The target is an O-methyltransferase domain-containing protein from Triticum.

Target sequence: MLAWSPIAASLWRPSSGITATSLRAWTSLVDTGGAHGATAEAIAKALPHINCTVLDLPHAIAGAPAISNVQFVAGDLFEYVPPADVVLLKWVLCLWQDEDAVKVLRRCKEAIISRGAKGKVIIVEVVIDSSMSRDGVLLRETQVLFDVQMMHVDGGERDEKQWREIFLEAGFSDYKITPMLGFRSIIEVYP

Starting binder: GLTAEPAVERDPRGRYDVLMVIEDEDADDDDGLVYLAVADIDPDAEDPYAEGARIVAEAMAELAQ

Backbone model:
Amino acid sequence: MLAWSPIAASLWRPSSGITATSLRAWTSLVDTGGAHGATAEAIAKALPHINCTVLDLPHAIAGAPAISNVQFVAGDLFEYVPPADVVLLKWVLCLWQDEDAVKVLRRCKEAIISRGAKGKVIIVEVVIDSSMSRDGVLLRETQVLFDVQMMHVDGGERDEKQWREIFLEAGFSDYKITPMLGFRSIIEVYP
Amino acid sequence: GLTAEPAVERDPRGRYDVLMVIEDEDADDDDGLVYLAVADIDPDAEDPYAEGARIVAEAMAELAQ
């Protein structure tokens, strides 16, 4: 049985729950695993100068709506990420063991470097507090069939040390973690 | 004032969250900063899209203080 708690929104503060990022200087963003483009649409609406690409598997983008300044590209992020100033990885790396997460990040670095190395990867994932974590406990939302298939992949939650090791192995030089409301953080990773 | 463009998405594990792209519409200069925020949506929510909208409205009200 899953044990769930309501999200506690009463503690949100701008300085503690928001990461300031300069997207104004950039002209392209790739949303990996972006499915039908909700996140890409929000970004493109807020910043109409940015051309957003949703990269996902063919069946994940099938039937996607037409969205201004958003294009959908069928592909495999382990093989190729289109050139971009920003690559967004939202709820992607939690599905993969460290070796595969490193492979994905290498493709993202190649995409950013091909544009001149001034971009970054933005990751939206859990960063657990290792002082409170026992044995890297997975979130128990996995009671659905999908998560059962993933339970022994070792692609669950990671603490900052595990994240740092992955970034270093993938060849990134620095990162910044900004905790968000609830369980998630935004991680900016610099090539 | 601040405005938000929200996106409610379902992740591969079947959970929902809302990502917010927050912009200060009064900032006309070259500051150019965009704020990103993410909040989890209660997995027991009957309508995760309505719950996401409620969370966004609450967050924006707090930011306006």
């Amino acid at each position: 049985m899953l044990a769930w708690s309501p999200i506690a929104a009463s503690l949100w503060r701008p300085s503690s729950g928001i990461t300031a990022t300069s997207l104004r200087a950039w002209t392209s963003l790739v949303d990996t695993g972006g499915a039908h483009g909700a996140t890409a649409e929000a970004i493109a609406k807020a910043l109409p100068h940015i051309n957003c690409t949703v990269l996902d598997l063919p069946h994940a983008i099938a039937g996607a709506p037409a969205i201004s300044n958003v294009q959908f590209v069928a592909g495999d992020l382990f093989e190729y990420v289109p050139p971009a100033d920003v690559v967004l990885l939202k709820w992607v790396l939690c599905l993969w063991q460290d070796e595969d997460a490193v492979k994905v990040l290498r493709r993202c670095k190649e995409a950013i470097i091909s544009r001149g190395a001034k971009g970054k990867v933005i990751i939206v994932e859990v960063v657990i507090d290792s002082s409170m974590s026992r044995d890297g406990v997975l979130l128990r939302e996995t009671q659905v069939l999908f998560d059962v298939q993933m339970m022994h992949v070792d692609g669950g939650e990671r603490d900052e040390k595990q994240w740092r090791e992955i970034f270093l192995e993938a060849g990134f030089s620095d990162y910044k973690i900004t905790p968000m409301l609830g369980f998630r953080s935004i991680i900016e990773v610099y090539p | 004032g601040l405005t938000a463009e929200p996106a409610v998405e379902r992740d591969p594990r079947g959970r929902y969250d809302v990502l917010m792209v927050i912009e200060d519409e009064d900032a006309d200069d070259d500051d150019g900063l965009v704020y990103l925020a993410v909040a989890d949506i209660d997995p027991d929510a009957e309508d995760p899209y309505a719950e996401g909208a409620r969370i966004v409205a609450e967050a924006m009200a707090e930011l306006a203080q």

All structures and binding effects described here are computed predictions, not measurements.

## Step 1: Gly32 and Val34

Are aspartate in place of Gly32 and alanine in place of Val34 likely to make the binder stickier? No, predicted binding is about the same. In the binder's third strand, alanine still reaches the target's Leu23 and Leu47, while loop residue Asp32 only grazes target Arg24. The starting design remains the reference for comparison.

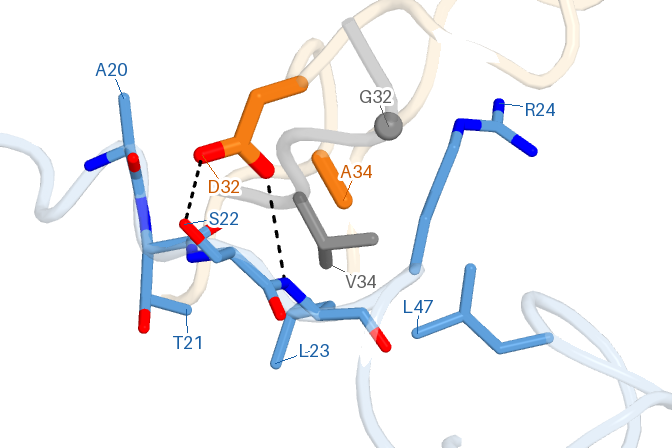
Binder Ala34 and Asp32 near target Leu23, Arg24 and Leu47, with old side chains gray, new ones orange and target residues blue. The close-ups each come from a single predicted structure, whose polar contacts are dashed; the discussion ignores those that don't recur across predictions.

## Step 2: Asp17

What happens to affinity with glutamate in place of Asp17? Predicted affinity falls. This second-strand residue keeps its salt bridges to target Lys90 and Arg184 and adds a hydrogen bond to Trp91. The binder shifts, perhaps to accommodate the longer side chain, but the contacts do not explain the loss. Asp17 stays.

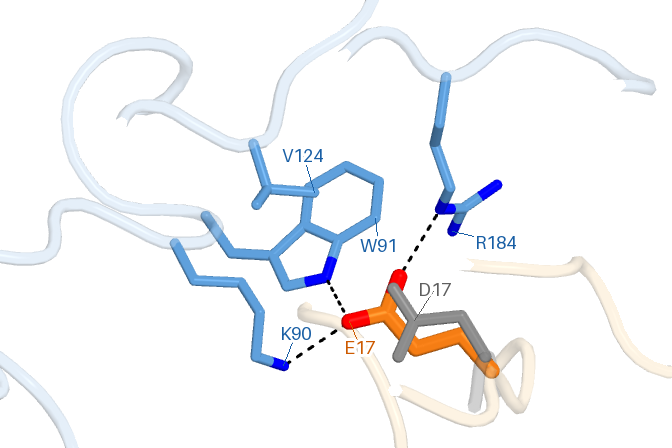
Glutamate in place of binder Asp17, with target Lys90, Trp91 and Arg184.

## Step 3: Asp40

Does alanine in place of Asp40 weaken the binder? No, modelled binding barely changes. The third-strand aspartate forms a salt bridge with target Arg184 and a hydrogen bond to the Phe183 backbone. Alanine simply rests against Arg184, so those polar links seem dispensable. The reference stands.

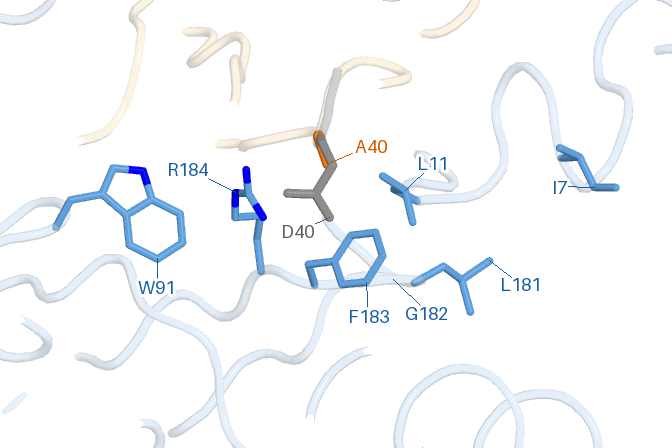
Alanine in place of binder Asp40, with target Leu181, Phe183 and Arg184.

## Step 4: Asp30, Ala37 and Glu58

Are glutamate in place of Asp30, glycine in place of Ala37 and aspartate in place of Glu58 likely to make the binder stickier? No, it is likely about as sticky. Loop position 30 loses its salt bridge to target Arg24, and strand position 37 leaves target Trp12. Helix position 58 has no lasting contact either way. A new bridge from binder Asp11 to target Arg184 may compensate. None is kept.

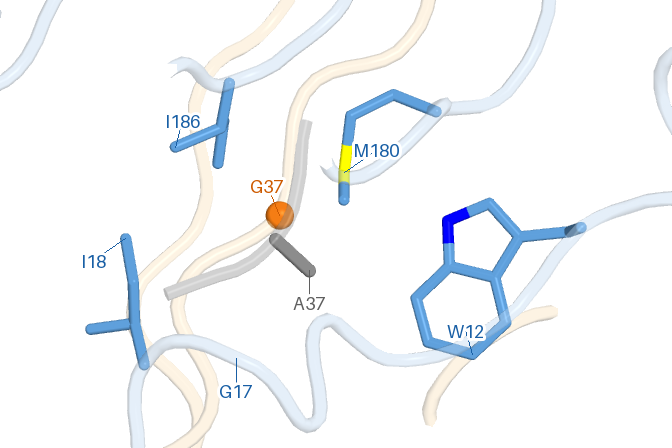
Glycine in place of binder Ala37, with target Trp12 and Met180.

## Step 5: Leu19

What happens to affinity with histidine in place of Leu19? Predicted affinity falls sharply, and the binder has no reliable placement. In the second strand, leucine lies against target Thr39 and Lys90. A rigid, polar ring probably fits this spot poorly compared with a branched hydrocarbon. Leu19 stays.

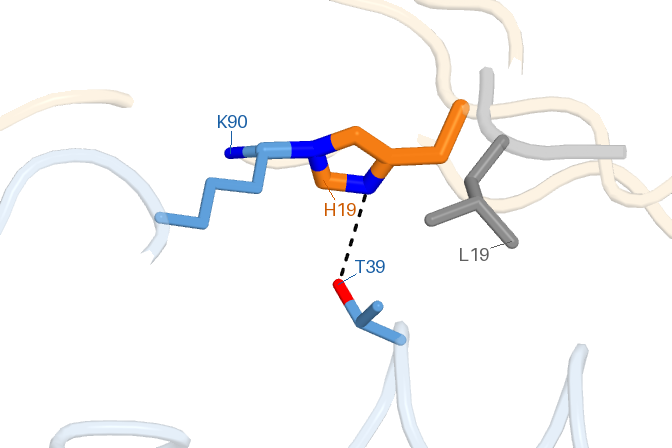
Histidine in place of binder Leu19, with target Thr39 and Lys90.

## Step 6: Glu23 and Gly32

Do phenylalanine in place of Glu23 and leucine in place of Gly32 weaken the binder? No, computed binding is roughly unchanged. Phe23, in the second strand, settles against target Ala46, which glutamate only brushes, while Leu32 makes glancing contacts. As the binder shifts, target Arg184 trades its salt bridge with binder Asp17 for one with Asp11. Neither mutation is kept.

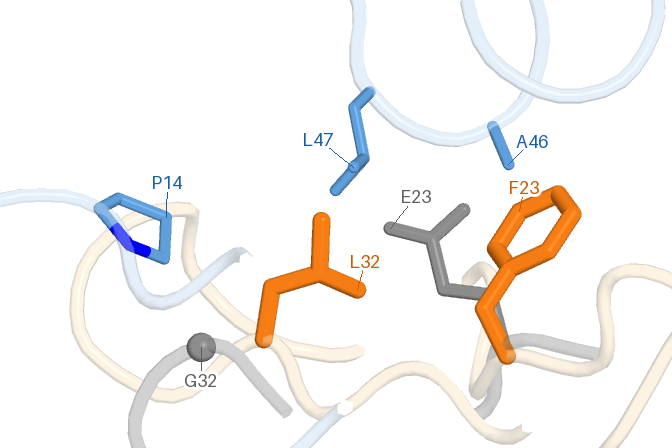
Binder Phe23 and Leu32 near target Ala46 and Leu47, with the old binder overlaid on the new pose.

## Step 7: Glu23 and Val38

Are arginine in place of Glu23 and alanine in place of Val38 likely to make the binder stickier? No, likely less sticky. Arg23 hydrogen-bonds to the backbone of target Ala46. However, valine in the third strand contacts target Val124, Arg184 and Ile186, whereas alanine reaches only Met180. The shifted binder also loses contacts with target Trp12. Reduced hydrophobic packing is a plausible cause, though the mutations are not separated. Both are dropped.

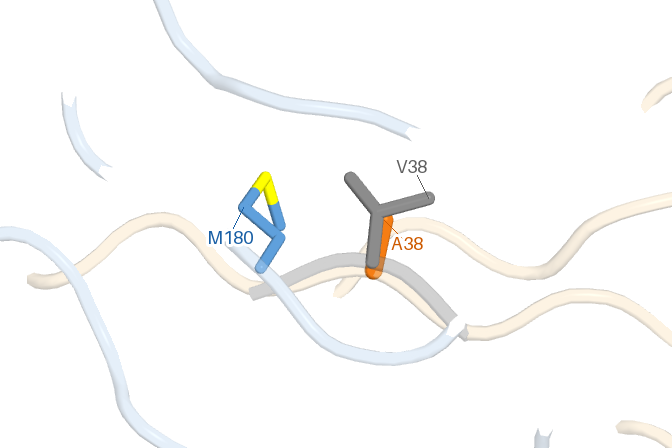
Alanine in place of binder Val38, near target Met180, with the old binder overlaid on the new pose.

## Step 8: Pro6

What happens to affinity with methionine in place of Pro6? Predicted affinity rises. Both residues merely skim target Ala42 from the first strand, so direct contact offers no explanation. Removing proline may free the strand's backbone: the binder repositions, and its Asp40 gains a backbone-to-backbone hydrogen bond with target Leu181 and contact with Gly182. This design becomes the reference.

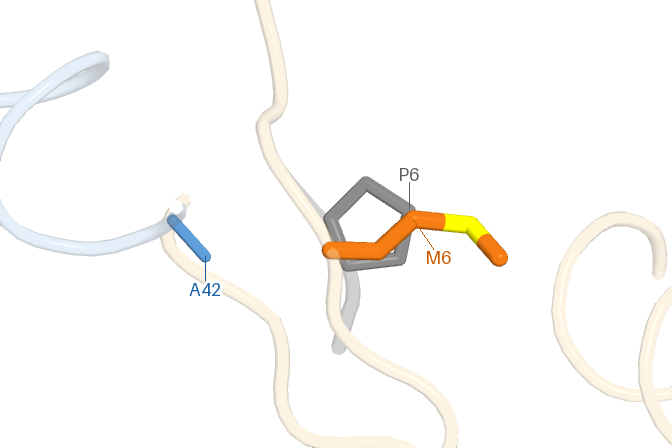
Methionine in place of binder Pro6, with target Ala42.

## Step 9: Glu5, Glu9 and Tyr35

Do glycine in place of Glu5, leucine in place of Glu9 and phenylalanine in place of Tyr35 weaken the binder? Yes, it is predicted to be far weaker, with no dependable pose. In the reference, Glu5 lies along target Ala42, Lys45 and Ala46, and Tyr35 meets Pro14. Glu9 hydrogen-bonds to target Thr39 and pairs with Lys90, neither of which leucine can do. That is a plausible cause, but any of the three could contribute. All are discarded.

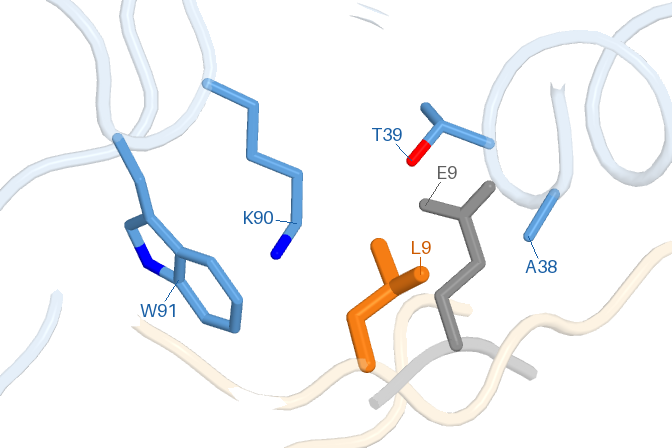
Leucine in place of binder Glu9, with target Ala38, Thr39 and Lys90.

## Step 10: Glu62

Is glycine in place of Glu62 likely to make the binder stickier? No, little change is predicted. This helix position gives up its contact with target Pro14, while binder Leu63 comes to rest on target Trp12, possibly offsetting the loss. The reference keeps Glu62.

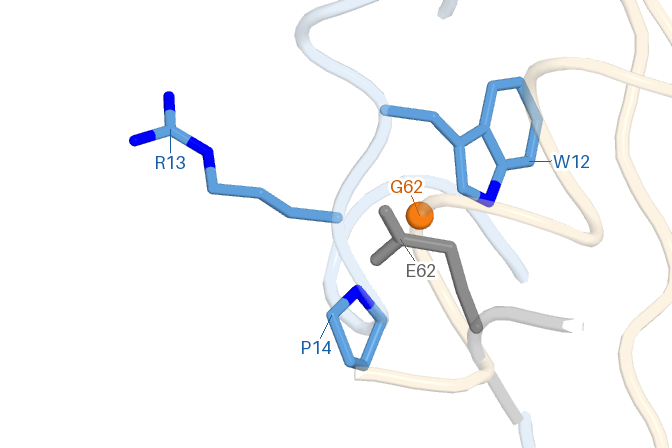
Glycine in place of binder Glu62, with target Trp12 and Pro14.

## Step 11: Glu5 and Arg15

What happens to affinity with glutamine in place of Glu5 and leucine in place of Arg15? Predicted affinity holds steady. Glutamine preserves the contacts with target Ala42, Lys45 and Ala46, suggesting that charge is unnecessary there. Leucine, in the second strand, removes a positive charge near target Arg184 and touches Phe146. Neither is adopted.

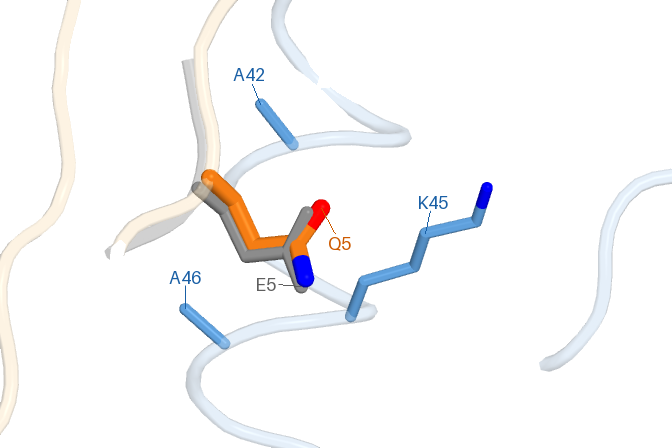
Glutamine in place of binder Glu5, with target Ala42, Lys45 and Ala46.

## Step 12: Arg15

Does tyrosine in place of Arg15 weaken the binder? No, expected binding is much the same. Like leucine, tyrosine reaches target Phe146 and removes the like charge beside Arg184, although binder Arg13 now approaches that arginine. Position 15 appears tolerant, and the reference stands.

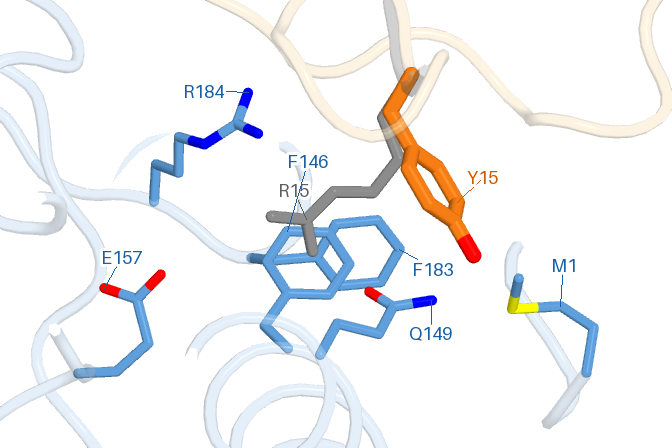
Tyrosine in place of binder Arg15, with target Phe146 and Arg184.

## Step 13: Glu23 and Asp40

Are valine in place of Glu23 and alanine in place of Asp40 likely to make the binder stickier? Yes, likely stickier. Position 23 exchanges a salt bridge with target Arg24 for nonpolar contact with Ala46. Ala40 loses its bridge to target Arg184 but keeps the backbone bond to Leu181. Shedding charges that are costly to bury may help. Ala40 alone makes little difference in step 3, but that design lacks Met6, so credit remains uncertain. Both join the reference.

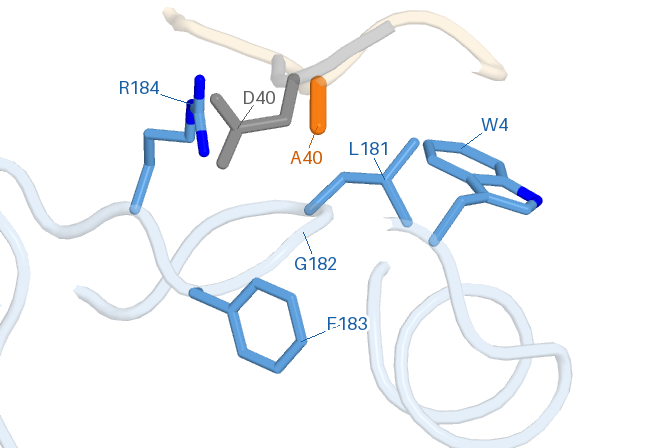
Alanine in place of binder Asp40, with target Leu181, Gly182 and Arg184.

## Step 14: Asp17, Ala27 and Tyr49

What happens to affinity with glutamate in place of Asp17, aspartate in place of Ala27 and glutamine in place of Tyr49? Predicted affinity rises. Glu17 lies against target Trp91 and Arg184, keeping the Arg184 salt bridge but losing the one to Lys90. Loop residue Asp27 gains a backbone hydrogen bond to target Arg24, while helix position 49 makes no lasting contact. Since Glu17 alone fares worse in step 2, its companions or the altered background may matter. All three enter the reference.

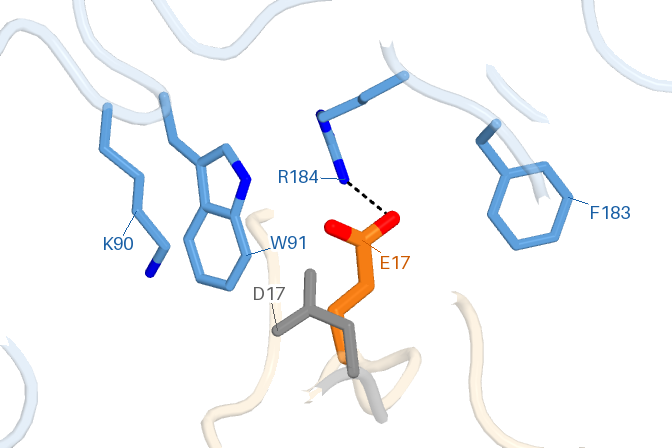
Glutamate in place of binder Asp17, with target Lys90, Trp91 and Arg184.

## Step 15: Ala37 and Glu58

Do methionine in place of Ala37 and serine in place of Glu58 weaken the binder? No, predicted binding is about level. Methionine presses against target Trp12, which alanine only grazes, while position 58 loses its faint contact with that ring. Binder Asp27 also loses its bond to target Arg24, perhaps cancelling any gain. Neither mutation is kept.

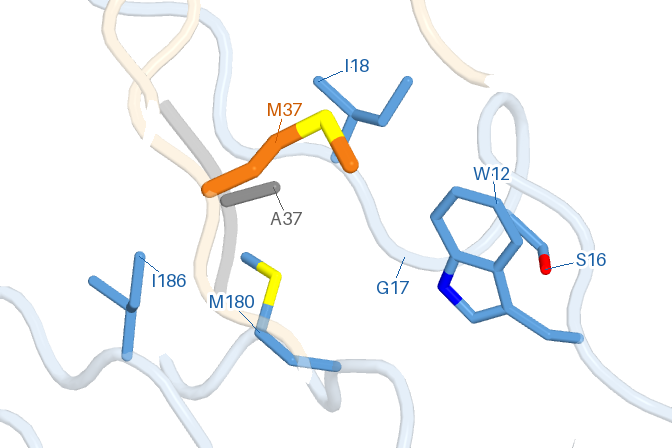
Methionine in place of binder Ala37, with target Trp12 and Met180.

## What the predictions favor

The best design is the one from step 14, predicted to bind far better than the start, with a confidently modelled interface. It carries Met6, Glu17, Val23, Asp27, Ala40 and Gln49.

Final binder: GLTAEMAVERDPRGRYEVLMVIVDEDDDDDDGLVYLAVAAIDPDAEDPQAEGARIVAEAMAELAQ

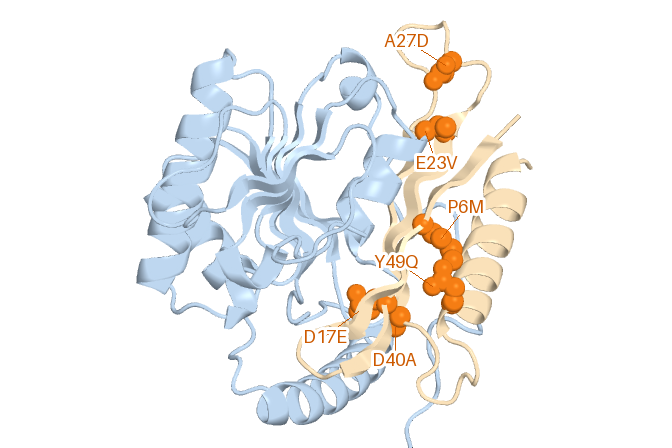
The final complex, with the target pale blue, the binder pale orange and side chains that differ from the start as orange spheres.

The predictions favor acidic binder residues facing the target's basic ones: Glu9 at Lys90, and Asp11 and Glu17 at Arg184, all three also resting on Trp91. They favor aliphatic side chains nearby, with binder Leu19 against target Thr39 and Lys90, Val21 against Ile43, Leu36 against Ile122 and Val38 against Val124. The binder's third strand adds backbone hydrogen bonds from positions 34, 36 and 40 to target Ala20, Ile18 and Leu181.

Methionine is preferred to proline at binder position 6, and valine at 23 paired with alanine at 40 is preferred to the original acids. Positions 15, 32, 37, 58 and 62 tolerate the replacements tried. The clearest thing to avoid is histidine at 19. Removing the charge at 9 or shrinking 38 also looks risky, though each is tested only alongside other mutations.